A methionine on the face of a helix sits at the middle of this site, with a serine to one side and an acidic loop to the other. The target is a carrier domain-containing protein from Streptomyces, and the binder is a 90-residue minibinder. All structures and binding outcomes here are computed predictions, not measurements.

Target sequence: MTDAVLSRLVALLERVAAVELDGRPVTETGPGSLRNLGLTSVRLMEFLVAVEDEFDLIWDDDVEEAVIGSLEGMARYIAEGARVRAG

Starting binder: MSRRERRRRFARFLARLAAGPRTQDMLVRWDLENFPPAVTLESIEQHISILEEGLAATTDPEMREKIEEGLAFFRRAYERVLALYEAENQ

This is the structural model for those sequences.
């Protein structure tokens, strides 16, 4: 299921960061890959909010940079039982 | 979703993450490591603007306190980055 989560994260990032990507697909998802996309920290936060909405989850208050620095890290975090919002 | 509602949700999210012991520093460092100081200053201004809007829209005392802590942090970060920018441009 992590591959499906990763695919959803790629699609979401391509929508949220369309301006920064300028038509390029997201091809690198490993450690450090998000830093290379040209997102300011405000845009990173915008993506993280979109991830919460997409997966109905709540990021931990002190989530590690290694987790939010790559789509693979996020996918693992999500698949391994990130806290889900109460409905 | 309206622009106003999106900004309030964003402000609450930012205030929640800013309560993390290293998240505030990571956000400023993220910008400084990837962008010149002028772009970093603009990014910090956006963080401040978002938090100011959130403060105006939020009545929960606990959330208001977190937003004010975030504002204090980003205002200090702004002054620090501004000093770096001015030193580089003399």
């Amino acid at each position: 299921m992590t591959d499906a989560v990763l695919s959803r994260l790629v699609a979401l990032l391509e929508r949220v960061a369309a301006v920064e990507l300028d038509g390029r697909p997201v091809t690198e998802t490993g450690p450090g890959s998000l830093r290379n996309l040209g997102l300011t920290s405000v845009r990173l936060m915008e993506f993280l909010v979109a991830v919460e909405d997409e997966f109905d989850l709540i990021w931990d208050d002190d989530v590690e940079e290694a987790v939010i620095g790559s789509l693979e890290g996020m996918a693992r975090y999500i698949a391994e039982g990130a806290r889900v919002r109460a409905g | 979703m309206s622009r106003r509602e999106r900004r309030r949700r964003f402000a609450r999210f930012l205030a929640r993450l800013a309560a993390g012991p290293r998240t505030q520093d990571m956000l400023v460092r993220w910008d400084l490591e990837n962008f010149p100081p002028a772009v970093t200053l603009e990014s910090i201004e956006q963080h401040i603007s978002i938090l100011e809007e959130g403060l105006a829209a939020t009545t929960d005392p606990e959330m208001r306190e977190k937003i004010e802590e975030g504002l204090a942090f980003f205002r200090r970060a702004y002054e620090r980055v501004l000093a770096l920018y001015e030193a580089e441009n003399q």

The binder's first helix lies across that methionine, target M45, while its second and third helices meet target S41.

Step 1. Consider G20R+R22H: predicted affinity is about level with the starting design, which stays. In the binder's loop, R20 gains a hydrogen bond to the backbone of target D61, while H22 gives up the salt bridge to target D62. Gain and loss may cancel.

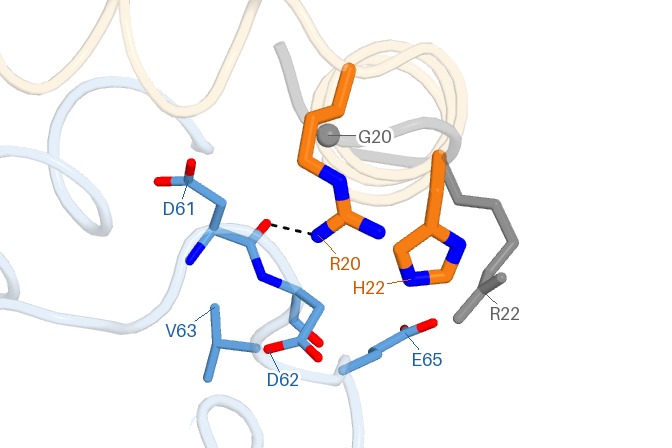
G20R+R22H beside target D61, D62, V63 and E65, with old side chains gray, new ones orange and target residues blue. In every panel, a dashed line is a polar contact in that particular model; some don't hold up in repeat predictions, and the text doesn't count them.

Step 2. Introduce L17Y+S43W and predicted binding declines. Binder position 17, in the first helix, moves from target D61 to M45. In the third helix, W43 still rests on target T40 but loses the serine's hydrogen bond to target S41. Its bulk may fit poorly, though neither replacement is isolated.

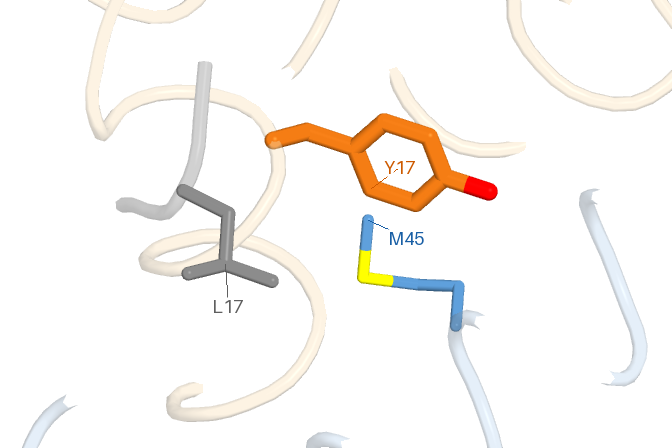
L17Y near target M45, with the old binder laid onto the new pose.

Step 3. The variant assessed here is L14W+S43H, and its modelled binding is weaker than the start's. Binder W14 reaches target V42 and M45, where leucine only grazed M45, but binder F10 loses V42. H43 drops the hydrogen bond to target S41. The larger rings may displace useful packing.

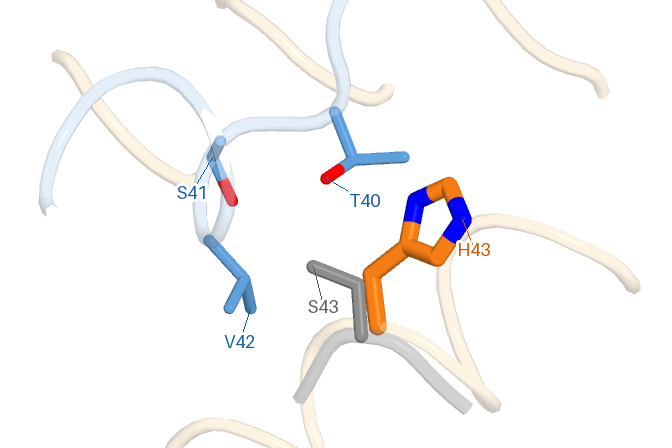
S43H beside target T40, S41 and V42.

Step 4. With R29H+F35S, the binder is predicted to bind more weakly than the start. H29 loses the salt bridge to target E65, along with a like-charge approach to target R35. Binder F35 covered the target loop at G38, L39 and T40, which serine hardly reaches. Either the lost bridge or the lost cover could be responsible.

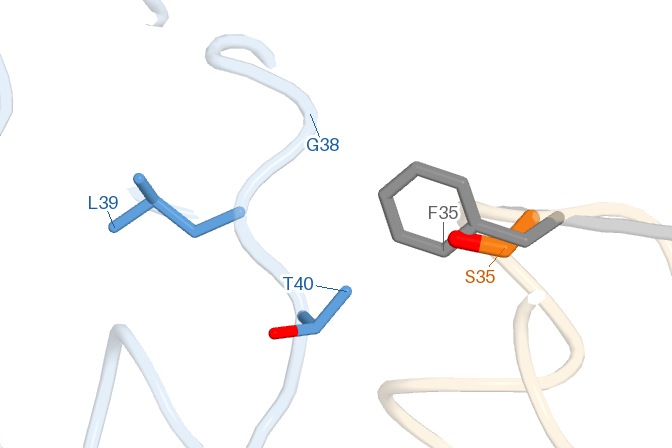
F35S against target G38, L39 and T40.

Step 5. Consider L17Y+G20S: predicted affinity rises, and this becomes the best design so far. Neither new side chain holds a steady contact, and the leucine's packing on target D61 is gone. Elsewhere, binder L27 gains a backbone hydrogen bond to target S41, and binder R29 no longer sits close to target R35. The replacements' own contacts do not explain the gain.

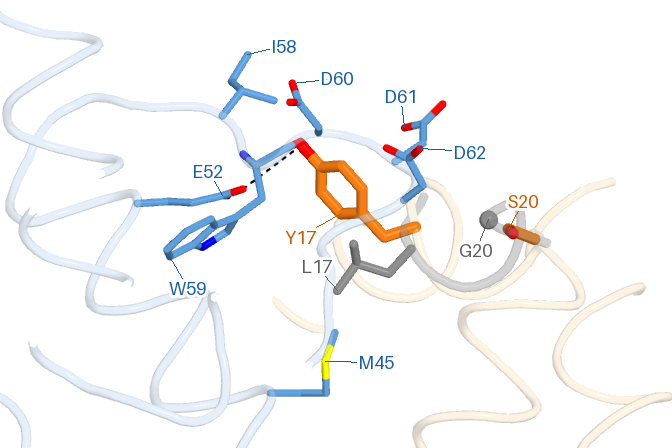
L17Y+G20S near target M45, E52 and the loop from I58 to D62.

Step 6. Introduce F10I+Y17M+F35V and the result is a decline in computed binding. I10 and M17 pick up target E46 and D61 respectively, where their predecessors had no steady contact, but V35 only brushes target G38 and T40. As in step 4, shrinking binder F35 accompanies a loss, suggesting that this target loop favors a broad ring.

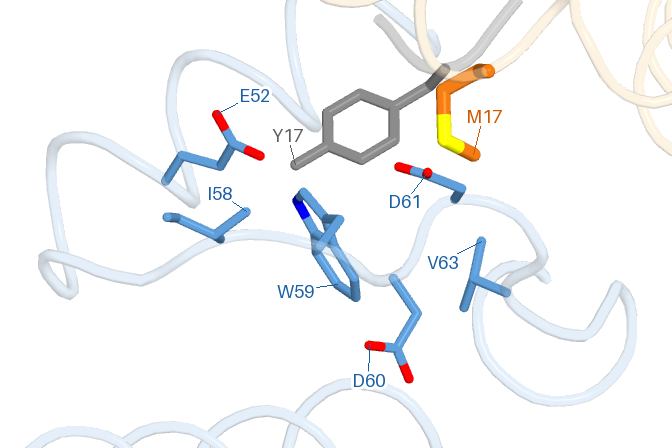
Y17M near target E52, W59, D60 and D61.

Step 7. Next is F13L+A83R, whose predicted binding is on par with the best design so far, so it is not kept. In the first helix, leucine touches target M45 and V49 as phenylalanine did. Position 83, in the binder's fourth helix, has no steady contact either way. The ring at 13 appears dispensable.

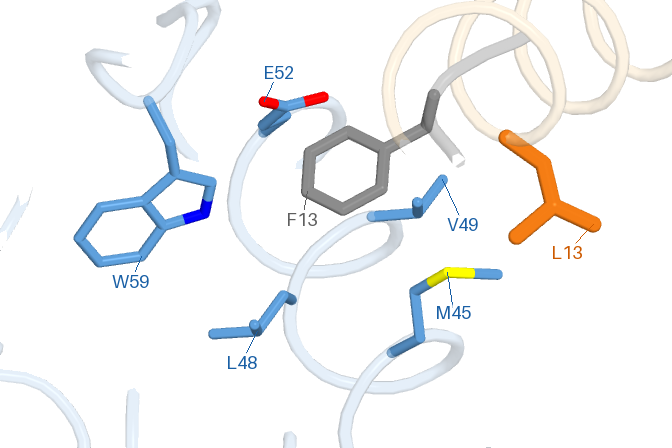
F13L among target M45, L48, V49, E52 and W59.

Step 8. With F13L+Y17L+S43A, the binder is expected to bind more strongly, and all three replacements carry forward. L13 now sits against target M45, L48 and W59, leaving V49. The restored L17 meets target M45 and D61, and binder R16 gains a salt bridge to D61. The leucines may fit this hydrophobic patch better together, although the credit cannot be divided. A43 gives up the hydrogen bond to target S41, so that loss alone is unlikely to explain steps 2 and 3.

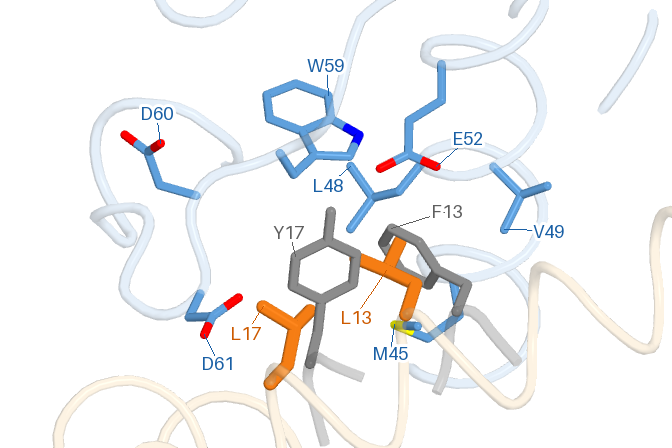
F13L+Y17L beside target M45, L48, V49, W59 and D61.

Step 9. Consider L13I+L27F: predicted affinity falls far below that of the best design so far. I13 keeps target M45 but trades L48 and W59 for V49 and E52. In the second helix, F27 presses on target M45, which leucine only skimmed, and binder T23 loses its hold on target D61 and D62. Branching near the backbone at 13, or bulk at 27, may unseat the binder.

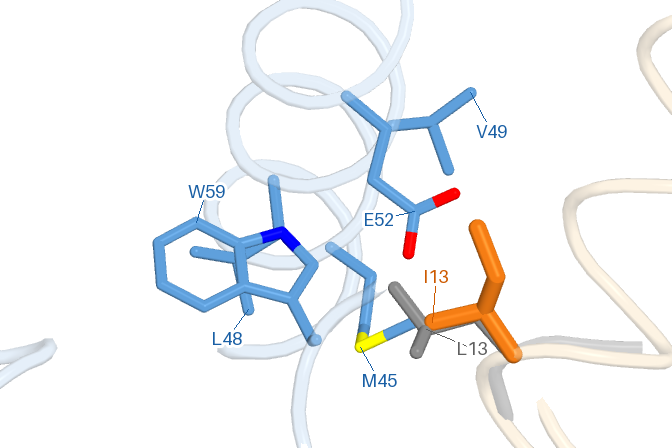
L13I among target M45, L48, V49, E52 and W59.

Step 10. Introduce M26K+H47R and predicted binding drops steeply. Binder M26 lay against target E65 and I68, while H47 hydrogen-bonded to target S41 and touched V42. The variant cannot be placed reliably, so its contacts are unknown. Long, charged side chains may be hard to accommodate at one or both positions.

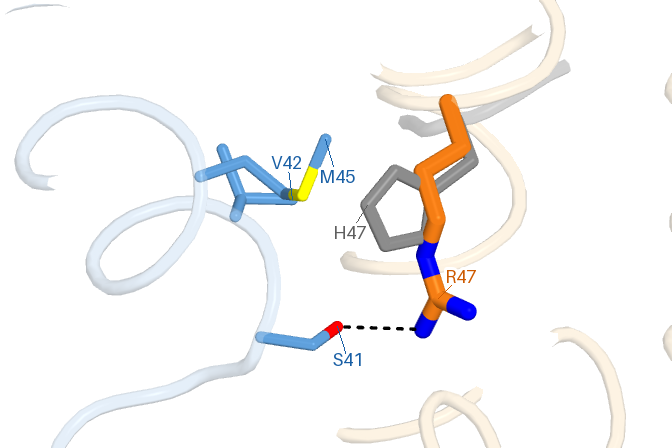
H47R with target S41, V42 and M45.

Step 11. The variant assessed here is L13Y+T23F+M26G, and its computed binding is weaker. Y13 retains only target M45. F23 reaches target M45 and L48 but sacrifices threonine's hydrogen bond to the D61 backbone, and G26 has no side chain to lay on target E65 and I68. The new aromatic packing apparently does not repay these losses.

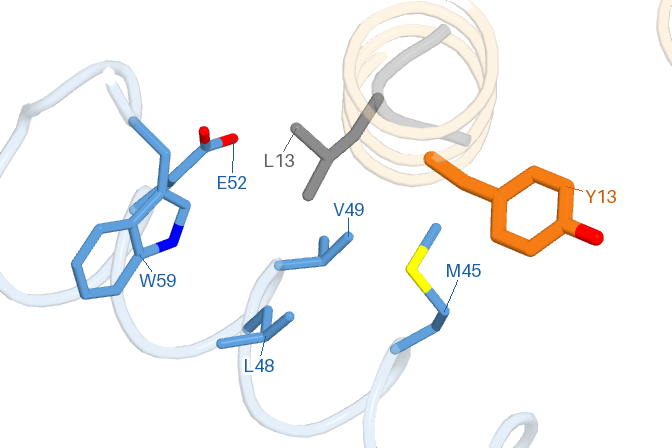
L13Y beside target M45, L48, V49, E52 and W59.

Step 12. With N34D+P37L, the binder is predicted to bind more strongly, and it becomes the best design so far. At the end of the second helix, N34 scarcely met target R35, whereas D34 forms a salt bridge with it. Binder W30 also gains a backbone hydrogen bond to that arginine. Binder position 37 has no steady contact before or after, so charge pairing is the likelier cause, though replacing proline could alter the third helix.

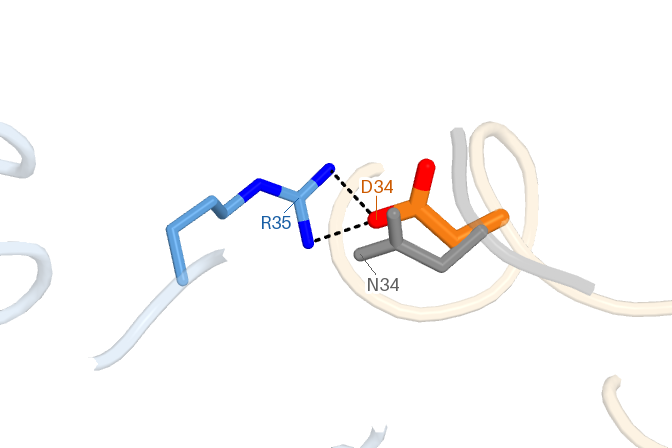
N34D beside target R35.

Step 13. Consider L13V+T23N: modelled affinity is greatly lowered. V13 loses target L48 and W59 and meets V49, much as isoleucine did, and binder R16 switches its salt bridge from target D61 to E52. N23 hydrogen-bonds to the target backbone at D61 and V63 but lacks threonine's packing on D62 and V63. Close fit may matter more here than added hydrogen bonding.

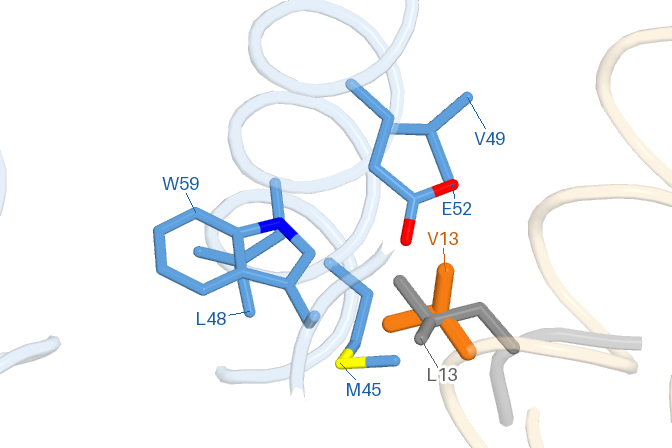
L13V among target M45, L48, V49, E52 and W59.

Step 14. Introduce R6F+F10I+L13W and the result is a large decline in predicted binding. F6 settles on target V49, which arginine only grazed, and I10 moves there too, abandoning target V42, M45 and E46. W13 keeps leucine's partners, yet binder R22 and T23 lose contacts with target D62. Touching the same patch seems insufficient if the surrounding fit shifts.

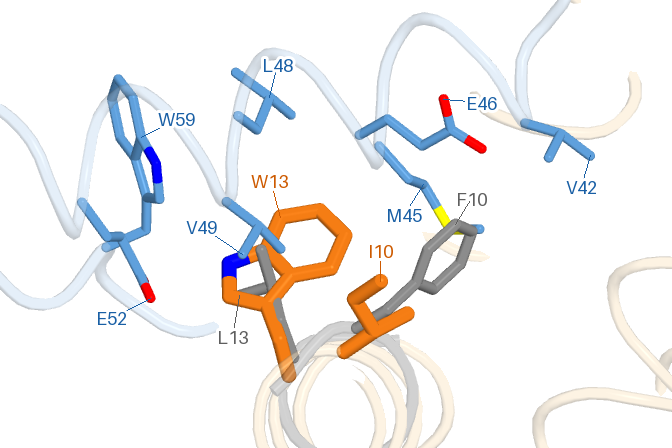
F10I+L13W near target V42, M45, E46, L48, V49 and W59.

Step 15. Next is R9E+L14M+S20Q, whose predicted binding is far weaker than that of the best design so far. E9 loses the salt bridge to target D53 and brings negative charge toward an acidic surface, a plausible cost. M14 spreads from target M45 onto E46 and V49, while binder F10 loses target V42 and M45. Q20 bonds to the backbone of target W59, which serine did not, without rescuing the variant.

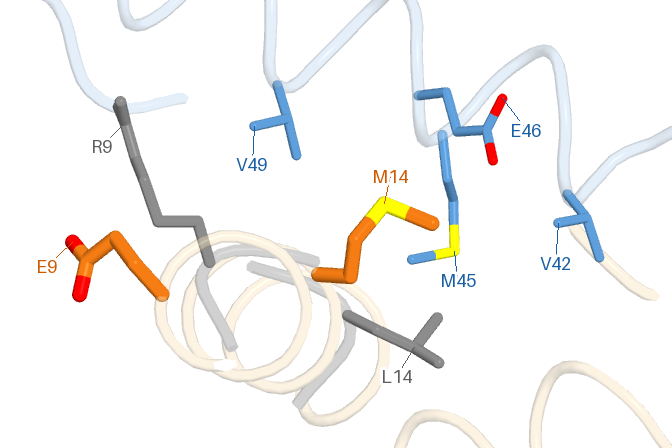
R9E+L14M near target V42, M45, E46 and V49, with the old binder laid onto the new pose.

Step 16. With L13Y+S20R+H47T, the binder is expected to bind much more weakly. Y13 leaves target M45, L48 and W59 for V49, and the shorter T47 loses the hydrogen bond to target S41. R20 bonds to the backbone of target D61, as in step 1, but that probably cannot offset disruption on both sides of the site.

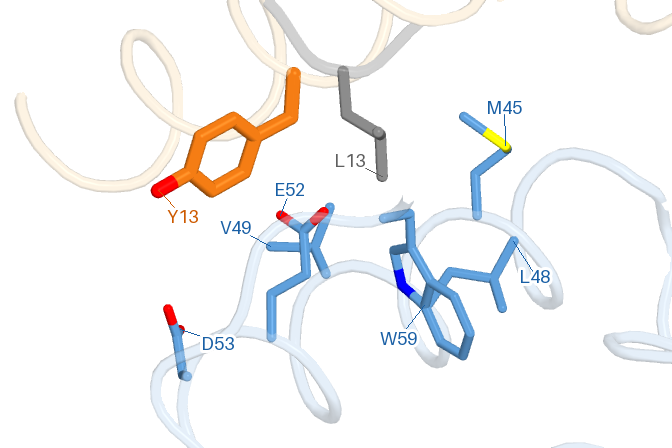
L13Y near target M45, L48, V49, D53 and W59.

Step 17. Consider R29E+W30I: predicted affinity falls sharply, and no dependable bound arrangement emerges. Binder R29 paired with target E65, which glutamate would tend to repel. Binder W30 spanned target R35, T40, S41, L44 and G69 and hydrogen-bonded to the L39 backbone. Isoleucine has neither that breadth nor a side-chain donor, so either replacement could account for the loss.

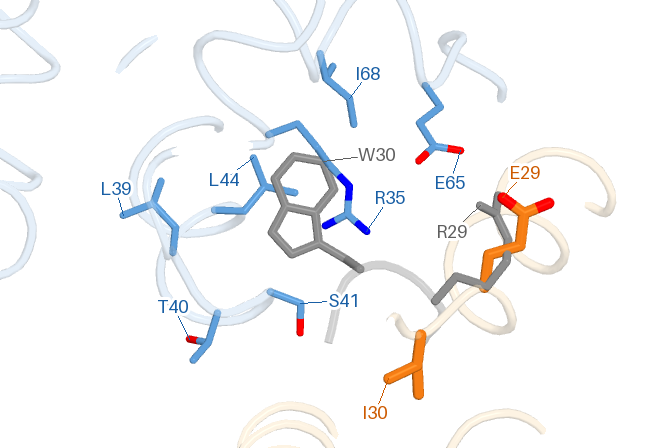
R29E+W30I near target R35, L39, S41, L44 and E65, with the variant laid onto the earlier design's pose.

The best design overall comes from step 12 and carries F13L+G20S+N34D+P37L+S43A relative to the start. Its predicted binding is far better, and its interface is modelled with confidence.

Final binder: MSRRERRRRFARLLARLAASPRTQDMLVRWDLEDFPLAVTLEAIEQHISILEEGLAATTDPEMREKIEEGLAFFRRAYERVLALYEAENQ

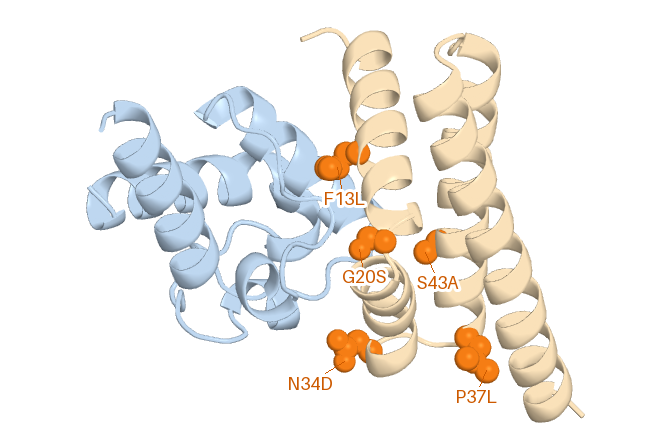
The final complex, with the target pale blue, the binder pale orange and side chains that differ from the start as orange spheres.

The predictions favor a close hydrophobic fit around target M45, supplied by binder F10, L13, L14, L17 and L27, with L13 also reaching target L48 and W59. Around target S41 and the preceding loop, they favor the binder's broad W30 and F35 rings, hydrogen bonds from D31 and H47, and a small residue at 43. Binder T23 and M26 hold the target's stretch from D61 to E65. At the rim, binder R9, R16, R22 and R29 pair with target D53, D61, D62 and E65 respectively, while binder E33 and D34 meet target R35.

Because the replacements come in groups, each warning is an inference. The predictions disfavor isoleucine, valine, tyrosine or tryptophan at binder position 13, bulk at 43, smaller side chains at 10, 30 or 35, replacing T23, M26 or H47, and reversing the charge of the arginines that face the target's acids.